# Swapping residues in a nanobody against FliW

The target was the flagellar assembly factor FliW from Campylobacterota.

Target sequence: MQYQVKSTILGFESVECVELNEIDELFSTLRSCDGSVSFTLVNPYALREYSFNLPIAVRVLLDINEDSKVMVYNIAVIQDPLDESCINFLAPLIFNQDNATMAQAVLDVKNHPGLGLAEPIKKFKA

Starting nanobody, numbered sequentially along the chain: QVQLQESGGGLVQAGDSLRLSCTTSGSTSGIYLFGWFRQAPGEEREFGASIVSSYFIDYADSVKGRFTISRDNAKNTVYLQMNSLKAEDTAVYYCAAGRRGLGLRLESVKYWGQGTQVTVSS

The predicted pose of the binder on its target:
């Protein structure tokens, strides 16, 4: 499914359209619509308790209300071996499925002390 | 609520293969981790295998190399392929589901199936 980018993904300001494709319960791919940029995404809810205060600016940009179908993913920097890949839990990608819009939210570190910028997947081993 | 239904158990001979299935139904929201446990008569229920992704699978040492867990999301089904079965694999096999993580522990299981009997004769 394609989404319009309503606030820039950090470091990729020219990306205005993305396509989200699910791989499995943990991994998804996100590609710019022209195919020039690709991200690996992780479903945080498969790994940990994950909650945050959605910035009001993002809620307005995406037109989110209590009935909205919202998805949350985090960008992962893939490493070899795969369980060394790191996840940025302080900058979730927010998708409104109802209007096909998305944005990156940047979370305040002081209000989210349990979330890290580069947490390895292996941290969530049983 | 999540409901788990196992199938595929039975009586086989040592060295045979058997494939167990676990169909999930109901509201699976917030349930990402699936696995298999087993319980021999007079023993505690023990971990067999778990899956959260085809890239993150965990096995007990006793079954590693012989058993394979997989998931078909389109069919809402988790499989356990059991090869080179031994008499000591005789047990009731339980499908299990938990909320999250890279591996499933007994204390973190939220939902259990009713179990399916696997009997391996020598």
């Amino acid at each position: 499914m394609q989404y319009q980018v309503k606030s820039t993904i950090l470091g990729f300001e020219s990306v205005e359209c993305v396509e989200l494709n699910e791989i499995d319960e943990l991994f998804s791919t996100l590609r710019s619509c022209d195919g020039s940029v690709s991200f690996t995404l992780v479903n945080p809810y498969a790994l940990r308790e994950y909650s945050f205060n959605l910035p009001i600016a993002v809620r307005v940009l995406l037109d989110i209300n209590e009935d909205s179908k919202v998805m949350v993913y985090n960008i992962a920097v893939i490493q070899d071996p795969l369980d060394e890949s790191c996840i940025n839990f302080l900058a979730p990608l927010i998708f409104n499925q109802d209007n096909a819009t998305m944005a990156q939210a940047v979370l305040d570190v002081k209000n989210h002390p349990g979330l890290g910028l580069a947490e390895p997947i292996k941290k969530f081993k049983a | 609520q999540v409901q788990l239904q196992e199938s595929g158990g039975g009586l086989v001979q040592a060295g045979d293969s058997l494939r167990l299935s676990c169909t999930t139904s109901g509201s699976t929201s917030g349930i990402y981790l699936f696995g298999w446990f087993r319980q021999a008569p007079g023993e505690e229920r023990e971990f067999g295998a778990s899956i959260v992704s085809s890239y993150f699978i965990d096995y007990a040492d006793s079954v590693k190399g012989r058993f394979t867990i997989s998931r078909d999301n389109a069919k809402n089904t988790v499989y356990l392929q059991m090869n080179s079965l031994k008499a000591e694999d005789t047990a009731v096999y339980y499908c299990a589901a938990g909320r999250r993580g890279l591996g499933l522990r007994l204390e973190s299981v939220k939902y259990w199936g009713q179990g399916t009997q696997v009997t391996v004769s020598s």

All structures and changes in binding here were predicted, not measured.

## 1. R100N

R100N was predicted to weaken binding to the target sharply. In the binder's CDR3, R100 had lain against target A46, L47, R48 and E49, forming a salt bridge with E49. The variant could not be placed reliably on the target. Asparagine is short and neutral, so it probably supplied neither the packing nor the reach to that carboxylate.

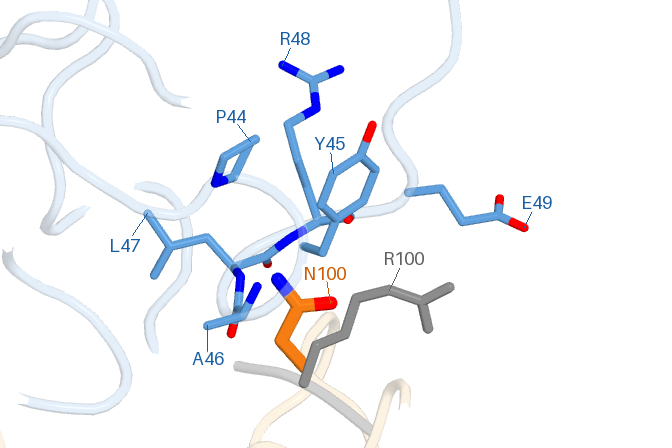
R100N overlaid on the earlier pose near target A46 to E49, with the old side chain gray, the new one orange and the target blue. Here and below, any dashes link polar atoms that lie close in one sampled model; the description keeps to bonds found in a majority of the models.

## 2. Y32D and F56V

With Y32D and F56V, the binder ended up binding far worse in the model. Y32 in CDR1 had covered target E25, Y45 and A46, while F56 in CDR2 met a mostly hydrophobic patch of target L26, F27, L82, D83 and I121. No convincing complex emerged. Losing two rings and putting an acid near E25 could both have hurt, but their effects could not be separated.

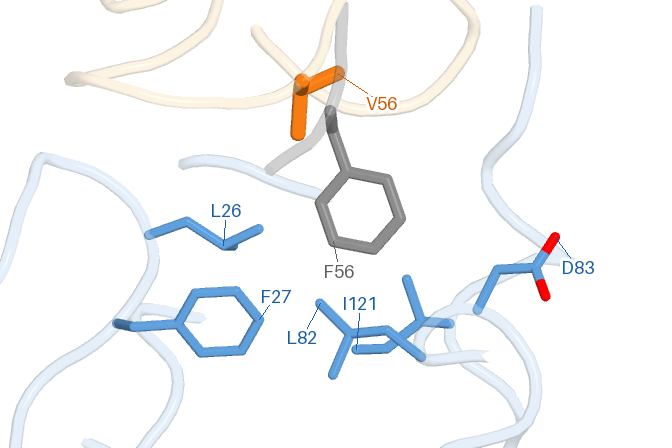
F56V overlaid on the earlier pose, beside target L26, F27, L82, D83 and I121.

## 3. Y32F and L102V

For the Y32F and L102V variant, the predicted interface was weaker. F32 kept the tyrosine's contacts. In CDR3, V102 kept the backbone hydrogen bond to target F124 and the contact with K125, but lost leucine's packing against L47, I121 and F124. New hydrogen bonds to target E25 and A126 did not make up the difference. The shorter valine looked the likelier cause, though neither swap was tried alone.

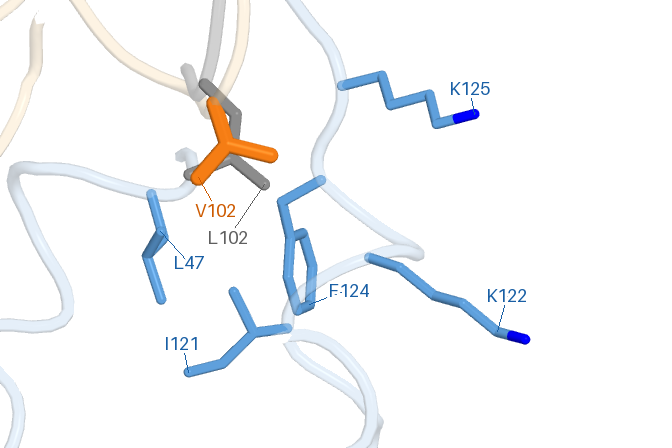
L102V among target L47, I121, F124 and K125.

## 4. G103V

G103V strengthened predicted binding, and this variant became the running best. The CDR3 glycine had only grazed target A126, and valine made no lasting contact, so direct packing did not explain the gain. Binder R105 did pick up a hydrogen bond to the backbone of target K125. Valine allows fewer backbone conformations than glycine and may have steadied the loop.

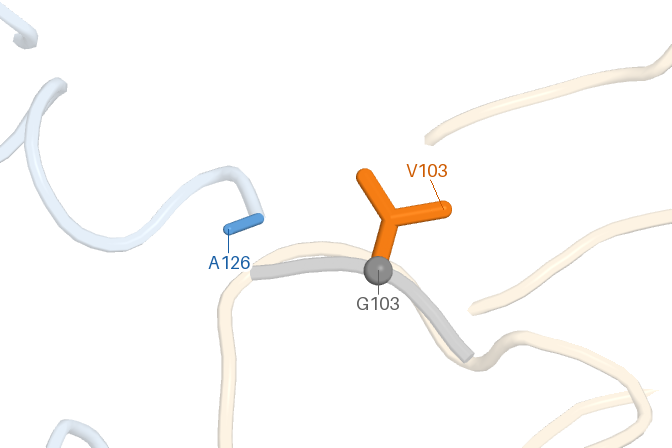
G103V near target A126.

## 5. F56I

As for F56I, the binder was predicted to bind worse than the running best. Isoleucine still touched target L26, F27 and L82 but no longer reached D83 or I121. Binder S53 gained contact with target F27, while binder L102 lost target L47. Being hydrophobic was apparently not enough at position 56: the side chain also had to span the patch.

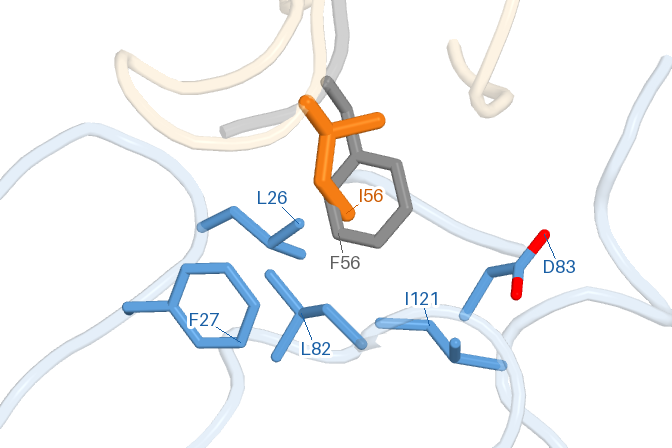
F56I beside target L26, F27, L82, D83 and I121.

## 6. S53H

For the S53H variant, the modelled interface bound far worse. This CDR2 serine had hydrogen-bonded to target D24 and sat against L26. With histidine, there was no dependable binding pose. The ring was probably too large for a spot where a small hydroxyl could meet the aspartate.

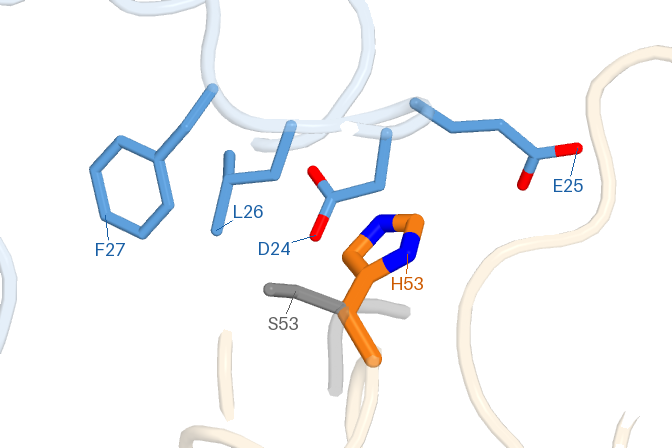
S53H near target D24, E25, L26 and F27.

## 7. F56I and R105L

Together, F56I and R105L weakened predicted binding. Of its target patch, position 56 held only F27. In CDR3, L105 rested on target A126 but could not make arginine's hydrogen bonds to the K125 and A126 backbone. Binder L102 traded target L47 for K122, and binder S53 again touched target F27. Since F56I had already been unfavorable alone, the leucine's share was unclear.

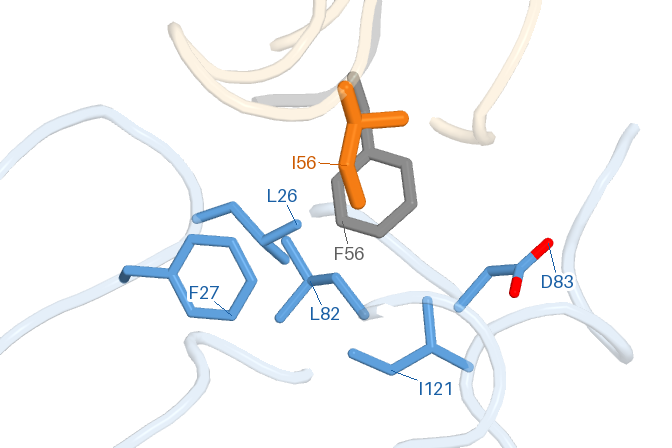
F56I with target L26, F27, L82, D83 and I121.

## 8. I31L and Y55L

With I31L and Y55L, the binder ended up with weaker computed binding. Position 31 in CDR1 had no stable target contact either way, and L55 in CDR2 touched target F27 and L82 just as tyrosine had. The contacts did not account for the decline. A flat ring may have suited that surface better, or the CDR1 swap may have acted indirectly.

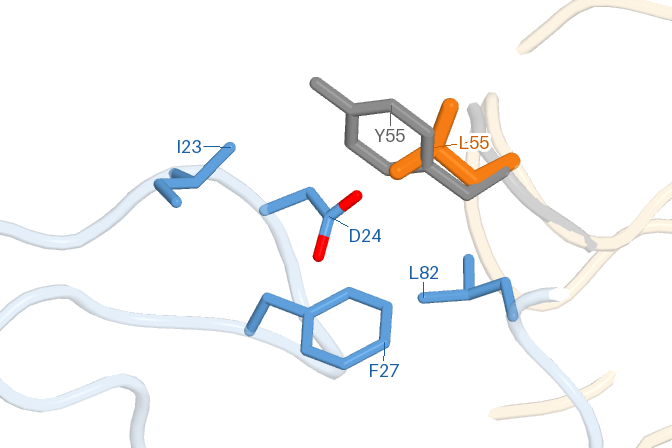
Y55L near target I23, D24, F27 and L82.

## 9. S54R and F56M

For the S54R and F56M variant, the interface was predicted to bind better, and both CDR2 swaps joined G103V in the running best. R54 kept serine's backbone hydrogen bond to target D24. M56 reached target L26, F27, L82, D83 and I121, as phenylalanine had, and binder S53 added contact with F27.

Flexible methionine may have fitted the patch more closely, and a positive charge may have suited the acidic loop around target D24, although no new salt bridge appeared. Neither swap could be credited alone.

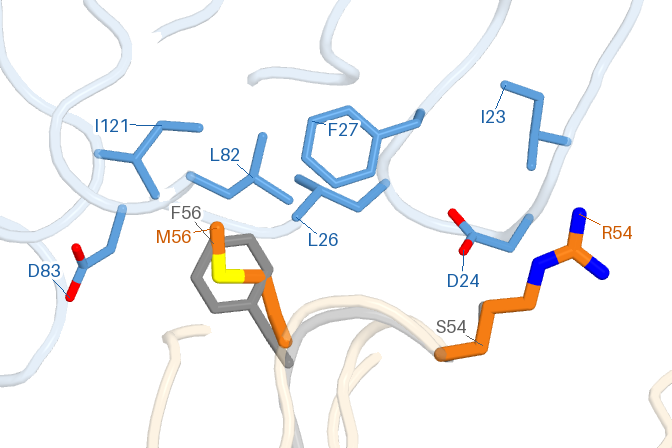
S54R and F56M beside target D24, L26, F27, L82, D83 and I121.

## 10. R105W

R105W greatly weakened binding in the prediction. Arginine had donated a hydrogen bond to the backbone of target K125, and the tryptophan variant found no trustworthy pose. A bulky, rigid ring was probably a poor substitute for a flexible, charged side chain beside the end of the target chain.

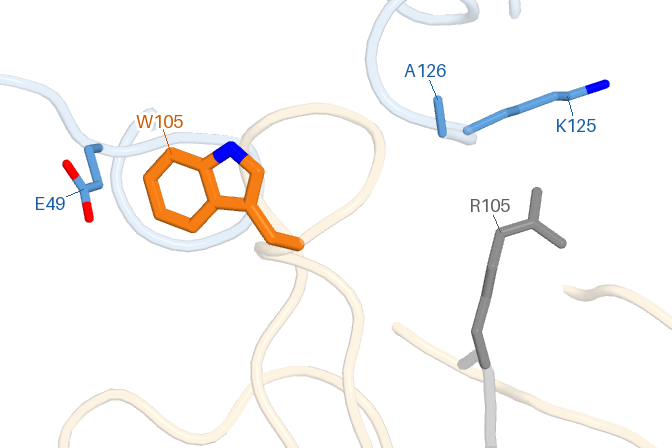
R105W overlaid on the earlier pose near target E49, K125 and A126.

## 11. R100Y

As for R100Y, the binder ended up with better predicted binding, and the swap was carried into the running best. Tyrosine packed along target A46 through E49 and replaced the salt bridge to E49 with a hydrogen bond. Meanwhile, binder R99 formed its own salt bridge with E49. The gain plausibly came from adding a broad ring while the neighbor took over the charge pairing, something the earlier asparagine could not match in size.

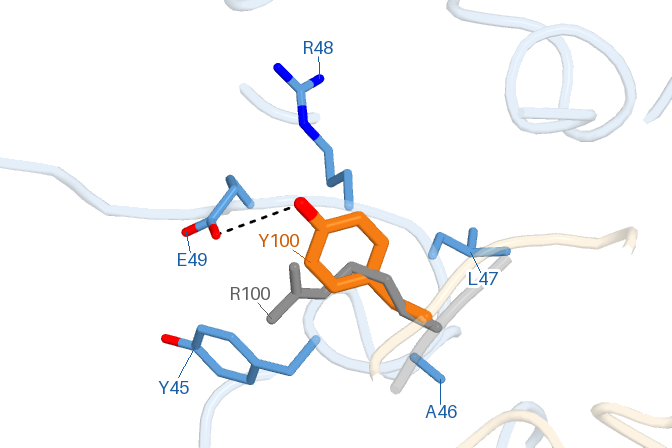
R100Y against target A46, L47, R48 and E49.

## 12. Y32V

For the Y32V variant, the computed interface was much weaker. Tyrosine had packed against target Y45 and A46, whereas valine touched E25 and A46 and lost Y45. Binder M56 also lost target F27. This suggested that a ring at position 32 mattered for meeting Y45, and perhaps for seating the neighboring loop.

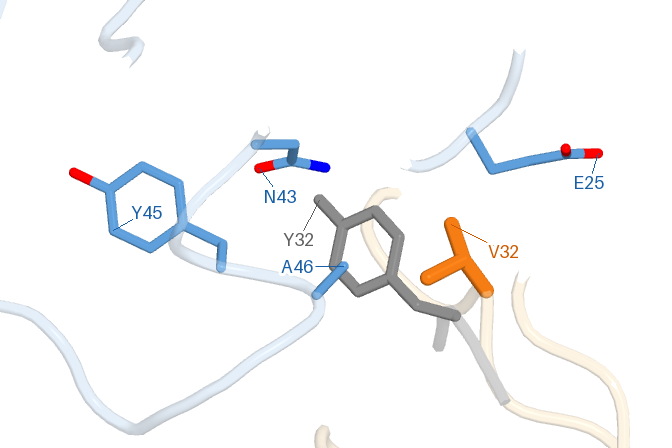
Y32V near target E25, Y45 and A46.

## 13. Y55P and Y100F

Y55P with Y100F was predicted to weaken binding severely. P55 still touched target F27 and L82, and F100 kept the packing along target A46 to E49. However, the hydrogen bond to E49 went with the hydroxyl, and binder S53 lost its bond to target D24. Proline may have distorted CDR2, but either swap could have driven the loss.

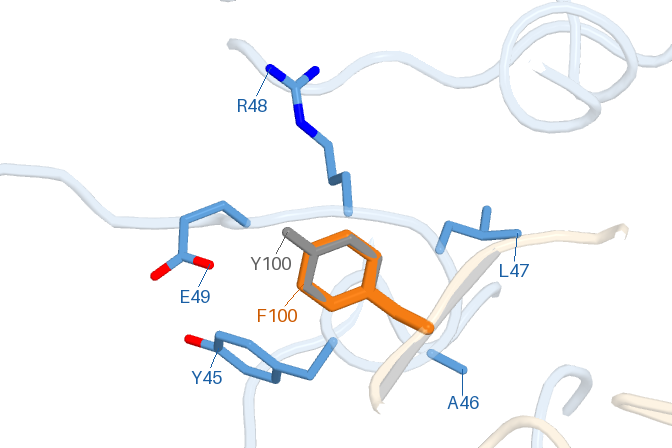
Y100F beside target A46, L47, R48 and E49.

## 14. Y100D and G101T

With Y100D and G101T, the binder was expected to bind far worse. Y100 had hydrogen-bonded to target E49, and G101 had made a backbone hydrogen bond with target A46. The variant gave no reliable complex. Aspartate could have repelled E49, and threonine could have crowded the close backbone approach, though neither was tested separately.

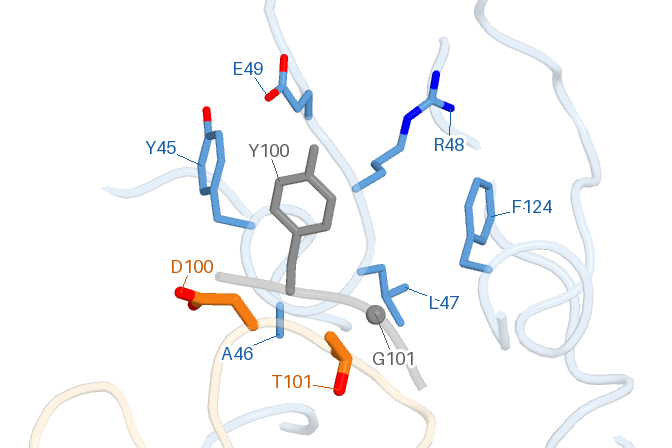
Y100D and G101T near target A46, L47, R48 and E49.

## 15. S53Y

For the S53Y variant, predicted binding fell steeply. Serine had been tucked against target L26 and F27 while hydrogen-bonding to D24, and with tyrosine the binder's position became uncertain. As with histidine, the likely problem was bulk, which a hydroxyl at the far end of a ring could not offset.

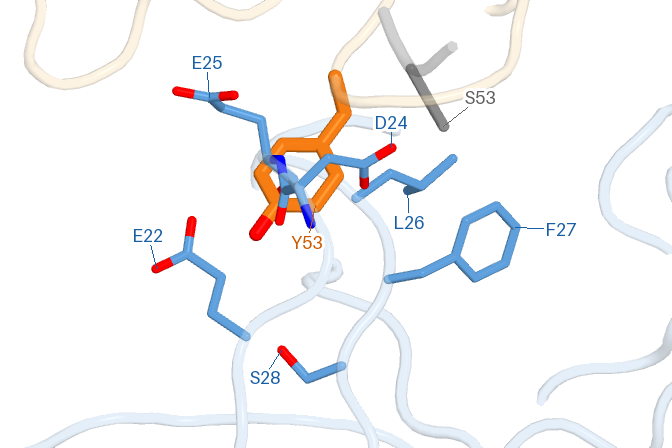
S53Y overlaid on the earlier pose near target D24, L26 and F27.

## 16. M56W and Y100R

M56W and Y100R together weakened modelled binding. Tryptophan held target L82, D83 and I121 and reached K125, but gave up L26 and F27. Binder Y55 also lost target L82. R100 regained its salt bridge with target E49 as binder R99 lost its own. Undoing the favorable tyrosine swap probably contributed, so tryptophan's effect remained uncertain.

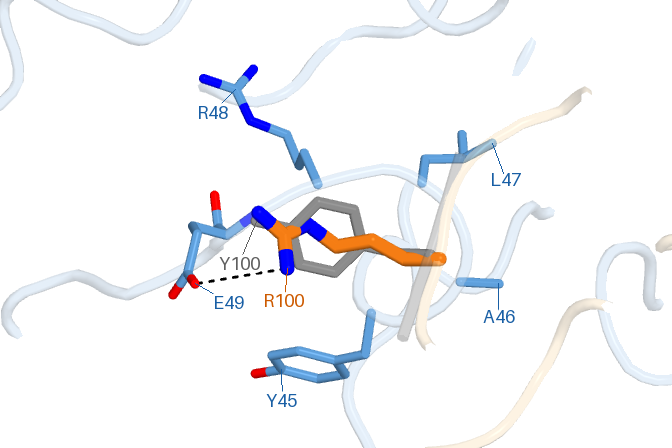
Y100R against target A46, L47, R48 and E49.

## 17. M56W and R105Q

As for M56W with R105Q, the binder ended up binding far worse in the prediction. W56 again lost target F27 and reached K125, while Q105 hydrogen-bonded to the K125 backbone in place of arginine's packing on A126. Binder R54 and Y55 picked up target I23, but Y55 lost L82 and binder S53 lost L26. The large ring may have displaced CDR2, though losing arginine's charge could also have mattered.

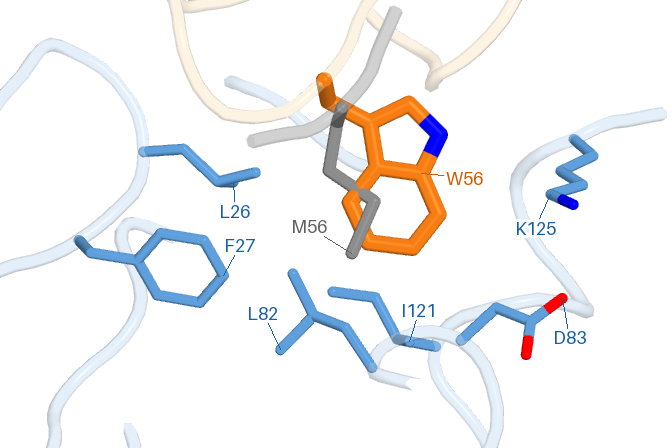
M56W among target L26, F27, L82, D83, I121 and K125.

## What the predictions favored

The best design overall came from variant 11 and carried S54R, F56M, R100Y and G103V. Its predicted binding was far better than the starting nanobody's, and its interface was modelled with confidence.

Final sequence: QVQLQESGGGLVQAGDSLRLSCTTSGSTSGIYLFGWFRQAPGEEREFGASIVSRYMIDYADSVKGRFTISRDNAKNTVYLQMNSLKAEDTAVYYCAAGRYGLVLRLESVKYWGQGTQVTVSS

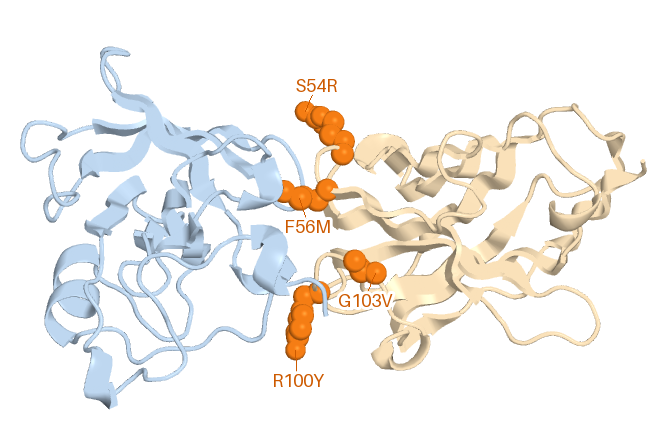
The final complex, with the target pale blue, the binder pale orange and the changed side chains as orange spheres.

Along the target's acidic loop, the predictions favored a small hydrogen-bonding serine at binder position 53 for D24, while framework R71 and N73 engaged E25. On the adjoining hydrophobic patch, they favored keeping binder Y55 and having a side chain at 56 that spanned target L26 and F27 through to I121. Phenylalanine did so, as did methionine, which arrived together with R54.

Around target Y45 to E49, the preferred binder had an aromatic ring at 32, glycine at 101, and a large side chain with a polar tip at 100, ideally tyrosine supported by R99. Near the target's C-terminus, it had leucine at 102 to reach L47, I121 and F124, valine at 103 and arginine at 105.

The predictions argued most clearly against rings at binder position 53, valine at 32, isoleucine at 56, asparagine at 100 and tryptophan at 105. Acids at 32 or 100, proline or leucine at 55, tryptophan at 56 and valine at 102 also looked unfavorable, but were only seen alongside other swaps.